# A minibinder against a polymerase nucleotidyl transferase domain

The target is a polymerase nucleotidyl transferase domain-containing protein from Pseudomonadota, possibly just one domain of the full protein.

Target sequence: MNADDQPALSKSTLLRQLGVSERDIEDVCSQYGIKRLTVFGSAARGEMRPDSDVDLMIEYSMNVQPSLGDLAEARDAFMRLFGGRDVDLTTPSILRNPYRRKAIEREKRELYAA

Starting sequence of the 69-residue binder: GPPPKIETRLIKTPDFDLRLKVEREPDGTLEIYEIVGTKDGKTVELRAKLPETVPLSAILEFVSKRLAQ

Here is the predicted structure of the unmutated complex.
């Protein structure tokens, strides 16, 4: 039975891989008004290399309108949490691309939801 | 479907140079995925997927503030 599905890492394994606790993630998300944080890409697949970026999809709370500066500060905070790794931020709008949607939906792992 | 295409836009302002990397989706829409500002050897960078409708003025303000830090 060969499906396009690839197993995502468990949340606990992913957190361990990233070197962070659930509390660390919750603290940053609440500080920046993020209601949902999802990891995808190589980190979610368990394929991180020492120089891999961390791909994050973020959803803000409905009454939060982040400035570009706010996005940059959030990115800086996640980079610090992940040991200085580069972070690529995106929003659910990335799912408008059906090829990215298929891959991301298969591999994504929710790290936080408010 | 075809892979996204990356286009670079260079914008010269009186105070700094601005480079935007823009990704074209298969449906023709454009998204900004990298903002880089440079002045006198100092560089500011934001890597985030943003809709093309983000005002240029907001981008200029962000870069200017970060370069001043």
């Amino acid at each position: 039975m060969n499906a396009d599905d690839q197993p995502a890492l468990s949340k606990s394994t992913l957190l361990r891989q990233l070197g962070v606790s659930e509390r660390d993630i919750e603290d940053v998300c609440s500080q920046y008004g993020i209601k949902r944080l999802t990891v995808f890409g190589s980190a979610a697949r368990g394929e991180m290399r020492p120089d891999s970026d961390v791909d994050l999809m973020i959803e803000y709370s409905m009454n939060v309108q982040p400035s570009l500066g706010d996005l940059a500060e959030a990115r800086d905070a996640f980079m610090r949490l992940f040991g200085g790794r580069d972070v690529d931020l995106t929003t659910p709008s990335i799912l408008r691309n059906p090829y990215r949607r298929k891959a991301i939906e298969r591999e994504k792992r929710e790290l936080y939801a408010a | 479907g075809p892979p996204p295409k990356i286009e670079t836009r260079l914008i010269k302002t009186p105070d700094f140079d601005l480079r935007l990397k823009v990704e074209r989706e298969p449906d023709g829409t454009l998204e900004i995925y990298e903002i880089v500002g440079t002045k006198d050897g100092k560089t500011v960078e934001l890597r985030a997927k943003l809709p093309e409708t983000v005002p240029l003025s907001a981008i200029l303000e962000f870069v200017s503030k970060r370069l001043a830090q």

The site on the target centres on a strand running from V87 to T90. Beside it lie a helix bearing L68, G69, L71, A72, R75 and D76, and an acidic cluster of D53, D86 and D88. Beyond the strand, S93, R96, N97 and R100 form a polar rim. The starting binder pairs its fourth strand and the following loop with the target strand, and rests its helix against the target helix.

Each effect described here rests on a computational assessment of a predicted structure, so neither structures nor outcomes are measured. Every candidate is made from the current lead and compared with it, and substitutions always refer to the binder.

## The hydrophobic patch and the strand edge

The first candidate, L50→A + F62→D, is predicted to bind far less tightly than the starting design, which remains the current lead. Binder L50 and F62 both lie against target L68, and F62 also covers G69 and A72. The variant cannot be placed reliably on the target. Shrinking one hydrophobic side chain and putting a charge in place of the other probably spoils this nonpolar contact, though their effects cannot be separated.

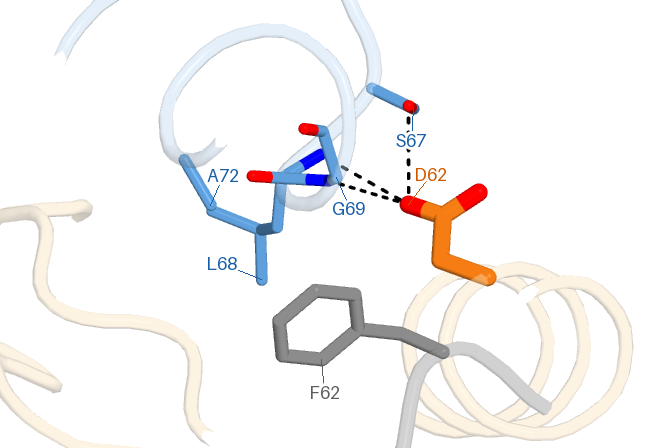
F62→D beside target S67, L68, G69 and A72, with the old side chain in gray, the new one in orange and target residues in blue. Each close-up shows one of several predicted models, with close polar atoms joined by dashes; the description keeps to bonds found in a majority of the models.

Introducing K49→N greatly increases predicted affinity, and this candidate becomes the current lead. The lysine makes a backbone hydrogen bond to target L89 and touches T90, with its charge close to R100. Asparagine keeps the L89 and T90 contacts, hydrogen bonds to T91 and S93, and meets I94. Binder Y33 also gains a hydrogen bond to target R100. The fuller engagement of the segment after the target strand is a plausible source of the gain.

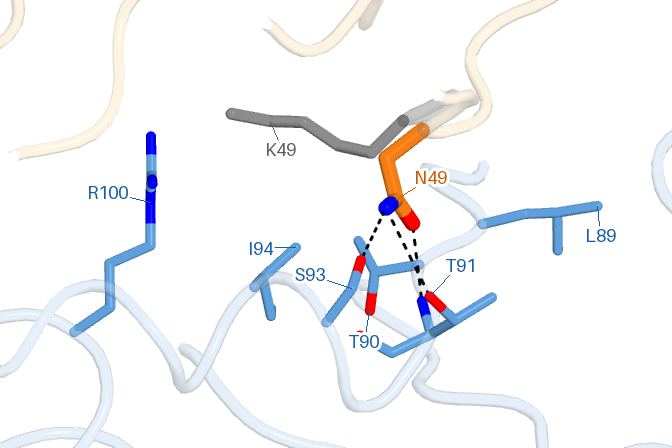
K49→N among target L89, T90, T91, S93, I94 and R100.

## The acidic cluster and the flanking contacts

P26→Q + E45→D makes predicted binding much weaker and is dropped. In the current lead, binder P26 rests on target N97 and P98, while binder E45 forms a salt bridge with target R75, close to D86. No dependable complex emerges for the variant. Losing proline may loosen the loop, and aspartate has a shorter reach than glutamate, but neither change is tested alone.

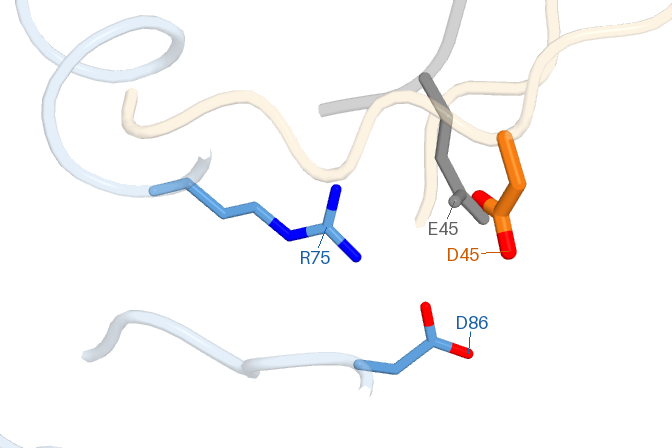
E45→D near target R75 and D86, with the variant superimposed on the earlier design's pose.

The R47→Q variant is predicted to bind far less tightly than the current lead and is set aside. Binder R47 forms salt bridges with target D53, D86 and D88, despite the nearby positive charge of R75, and its backbone pairs with L89. With glutamine, the binder's position becomes uncertain. A neutral amide cannot offset a cluster of carboxylates, which suggests that arginine's charge and reach matter here.

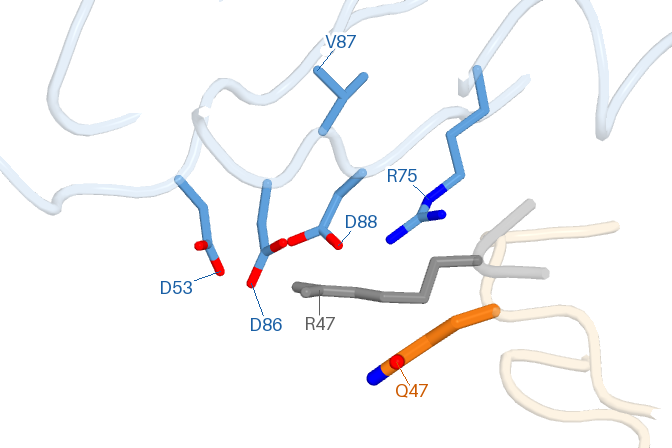
R47→Q with target D53, R75, D86, V87 and D88.

Introducing D27→N + I59→F sharply decreases expected affinity, so the current lead stands. Beforehand, binder D27 has a salt bridge to target R96, and binder I59 only grazes target L68. Afterwards there is no trustworthy pose to inspect. The lost charge, a phenyl ring too bulky for its place on the binder helix, or both could be responsible.

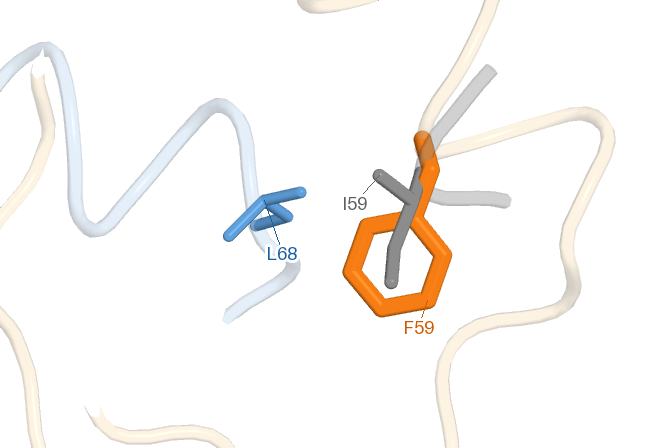
I59→F next to target L68.

## The paired strands

A48→H + N49→R makes predicted binding stronger, and both substitutions pass into the current lead. Binder A48 hardly reaches target L89, whereas histidine fits against L71 and L89 and hydrogen bonds to Y60. At binder position 49, arginine keeps the backbone bond to target L89 and exchanges the hydrogen bonds with T91 and S93 for bonding to T90, while bringing positive charge back near R100. Binder E31 gains a hydrogen bond to target S93, and binder Y33 loses its bond to R100. Histidine's partly polar ring seems well suited to the space it fills, but the credit belongs to the pair.

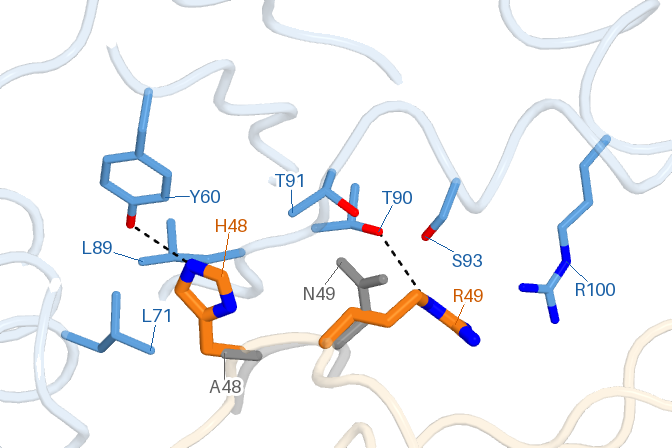
A48→H + N49→R with target Y60, L71, L89, T90, T91, S93 and R100.

The modelled complex with the G1→W + R47→Y variant is less tight than that of the current lead, and the pair is not kept. Binder G1 just brushes target Y99, while tryptophan spreads over N97, P98 and Y99. Tyrosine at binder position 47 retains the backbone bond to target L89 and the contact with R75, but the aspartate salt bridges vanish. Binder D27 and E45 lose their salt bridges too. The added surface at the terminus apparently fails to repay these losses.

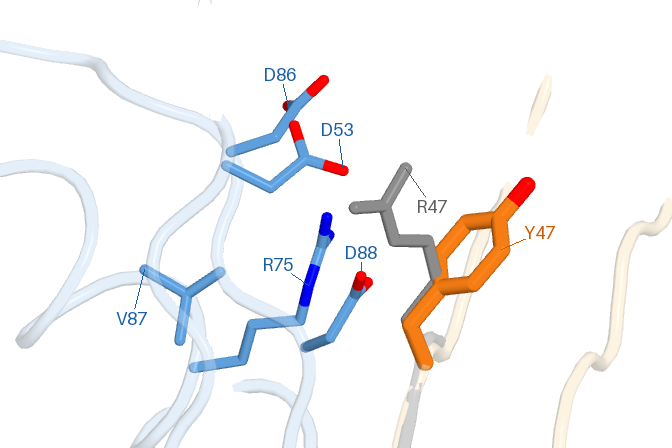
R47→Y with target D53, R75, D86, V87 and D88.

Introducing G1→F + H48→W greatly lowers predicted affinity, leaving the current lead in place. Binder G1 has little contact to lose, but H48 sits against target L71 and L89 and bonds to Y60. The variant has no reliable docked arrangement. Tryptophan may be too large for histidine's niche, although an effect of the terminal phenylalanine cannot be excluded.

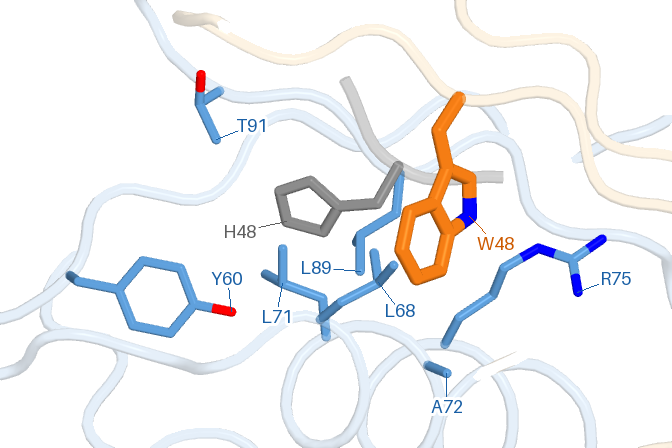
H48→W among target Y60, L68, L71, A72, R75, L89 and T91.

## The binder helix

S64→A makes essentially no difference to computed binding and is not carried forward. Neither serine nor alanine keeps up any contact with the target from this helix position, which fits the neutral result.

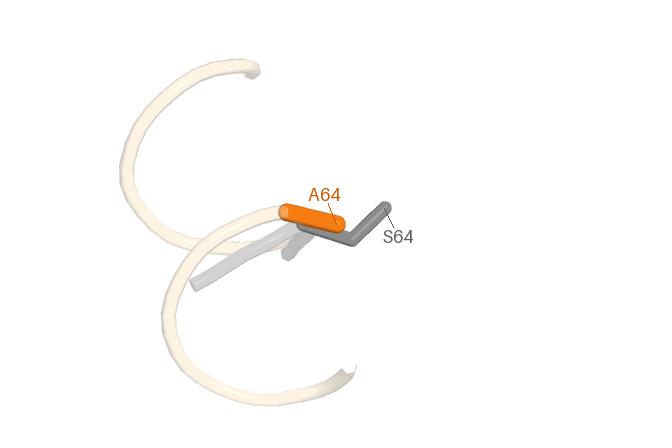
S64→A, with no target residue near enough to be drawn.

The I59→G variant is expected to bind far less tightly than the current lead and is discarded. In this lead, binder I59 presses against target L68; with glycine, the complex cannot be modelled with confidence. Glycine removes the hydrophobic side chain and tends to destabilize helices, so both packing and fold may suffer.

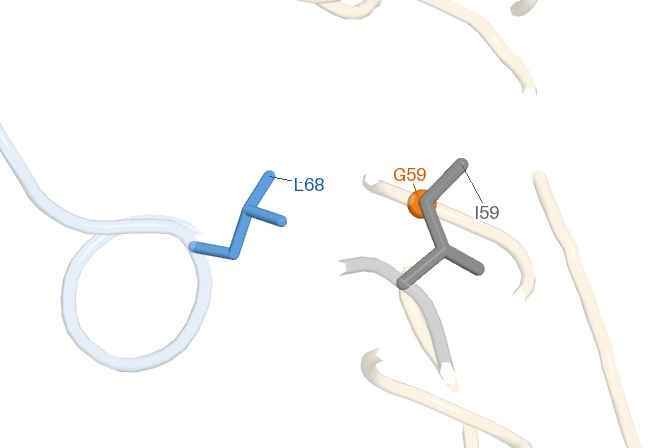
I59→G next to target L68.

## The polar rim and the adjoining strand

Introducing I6→R + E31→Y increases predicted affinity, and this candidate becomes the current lead. Binder I6 has no lasting target contact, whereas arginine approaches the like-charged target R100. Binder E31 hydrogen bonds to target S93 and forms a salt bridge with R96, while tyrosine simply leans on S93. These changes do not readily explain the gain. Adjustments elsewhere may contribute: binder R47 now packs against target D88, and binder R49 trades its hydrogen bond to target T90 for bonding to S93 and contact with I94.

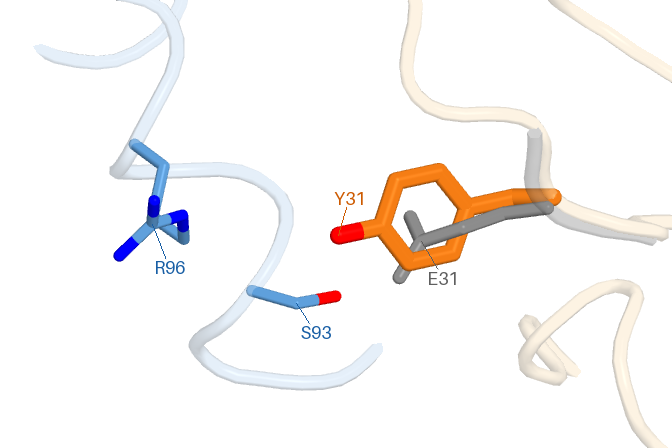
E31→Y beside target S93 and R96.

R47→T + H48→W makes modelled binding much weaker, and neither substitution is kept. The outgoing arginine serves the target's acidic cluster, and the histidine serves target Y60, L71 and L89. The variant's contacts are too uncertain to read. Threonine is short and uncharged and tryptophan is bulky, so the result echoes the earlier losses involving these positions without isolating either.

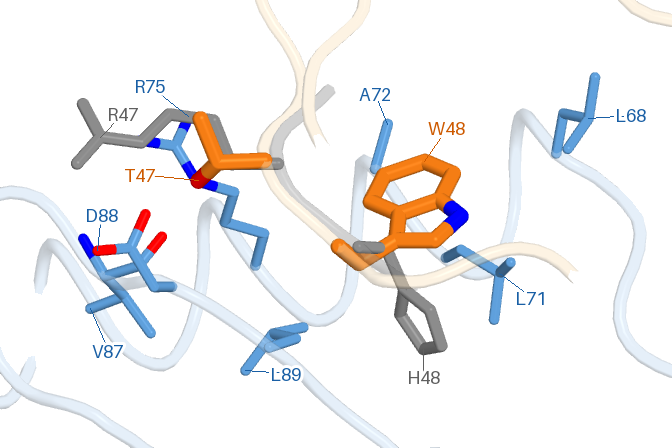
R47→T + H48→W overlaid on the earlier design's pose, with target L68, L71, A72, R75, V87, D88 and L89.

The R6→E + R49→K variant is predicted to bind less tightly than the current lead and is dropped. Glutamate at binder position 6 finds no steady partner. Lysine at 49 keeps the contacts with target L89, T90 and S93 but loses I94. Both like-charge approaches to target R100 disappear, as do binder E25's salt bridge with R100 and binder Y31's contact with S93, while binder P26 picks up target Y99. Relieving repulsion near R100 seems insufficient to offset the lost contacts.

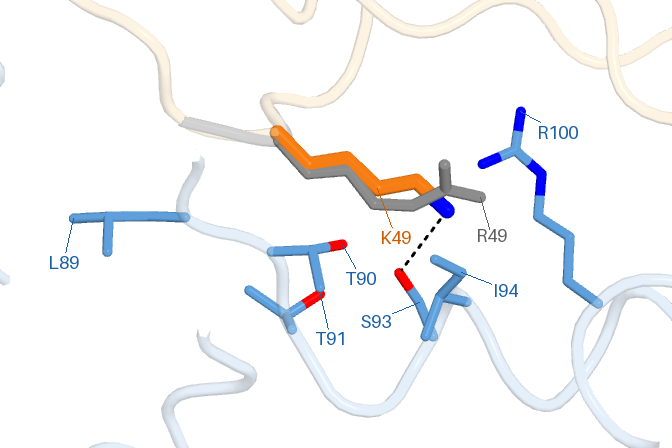
R49→K among target L89, T90, T91, S93, I94 and R100.

Introducing Y31→F + E45→D leaves predicted affinity about the same, so the current lead is retained. Phenylalanine meets target S93 as tyrosine does, suggesting that the hydroxyl adds little. At binder position 45, the salt bridge to target R75 gives way to a hydrogen bond involving the backbone, and the close approach to D86 ends. This tolerance casts suspicion on P26→Q in the earlier pairing with E45→D, although the lead has changed since then.

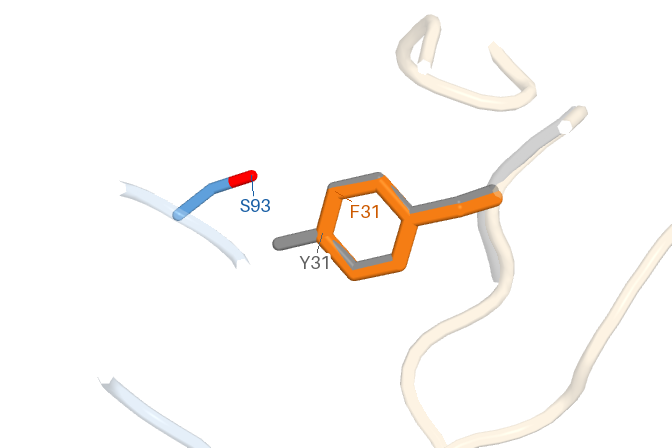
Y31→F beside target S93.

## The target's helix face and strand backbone

F62→L makes predicted binding far weaker and is not adopted. The phenyl ring spans target L68, G69 and A72, while leucine reaches only L68. Binder R66 gains contact with A72 without making up the loss. The target's small glycine and alanine probably leave a shallow surface that needs a broad ring to cover it, so hydrophobicity alone is not enough.

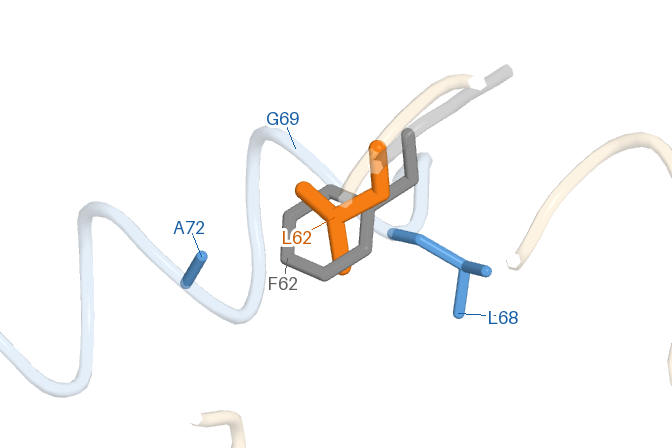
F62→L against target L68, G69 and A72.

The R49→P variant is computed to bind far less tightly than the current lead and is also dropped. Proline touches target L89, T90 and T91, but loses arginine's backbone hydrogen bond to L89 and its contacts with S93 and I94. Binder E25 loses its hydrogen bond to target N97, and binder E45 its salt bridge to R75. Proline has no backbone NH to donate, so the likely cause is a break in the strand pairing that lysine, asparagine and arginine all preserve.

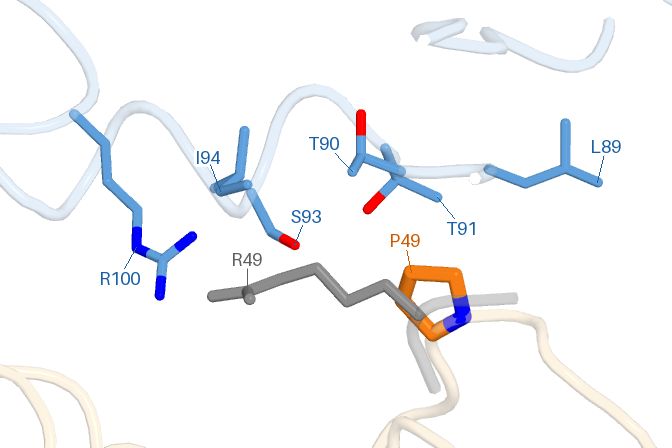
R49→P among target L89, T90, T91, S93, I94 and R100.

## The whole interface

The best design overall carries I6→R + E31→Y + A48→H + K49→R, with position 49 reached by way of asparagine. It is predicted to bind far more tightly than the starting design, and its interface is modelled with confidence.

Final sequence: GPPPKRETRLIKTPDFDLRLKVEREPDGTLYIYEIVGTKDGKTVELRHRLPETVPLSAILEFVSKRLAQ

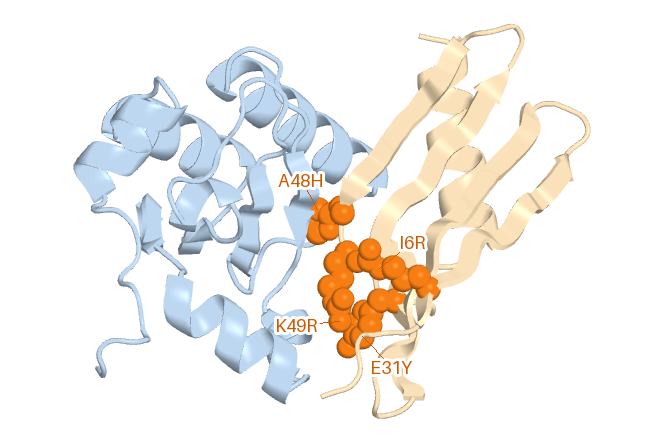
The final complex, with the target in pale blue, the binder in pale orange and the side chains that differ from the start as orange spheres.

The predictions favor a binder that pairs its backbone with target L89 through positions 47 and 49. Position 47 needs a long, positive side chain, arginine, to meet target D53, D86 and D88. Position 49 suits a polar residue that reaches target S93 and I94, as asparagine and arginine can. Between them, histidine at 48 offers a modest ring and a hydrogen bond to target Y60, though its benefit is seen only together with arginine at 49.

Around target L68, the favored design supplies hydrophobic side chains at binder positions 46, 50 and 59, and a phenyl ring at 62 that extends over target G69 and A72. At the rim, binder R6 and Y31 are favored as a pair, while positions 31, 45 and 64 appear to allow conservative changes.

The predictions argue against neutralizing position 47, or placing proline at 49, glycine at 59 or a smaller side chain at 62. Tryptophan at 48 and a negative charge at 62 also look unfavorable, although that evidence comes only from paired substitutions.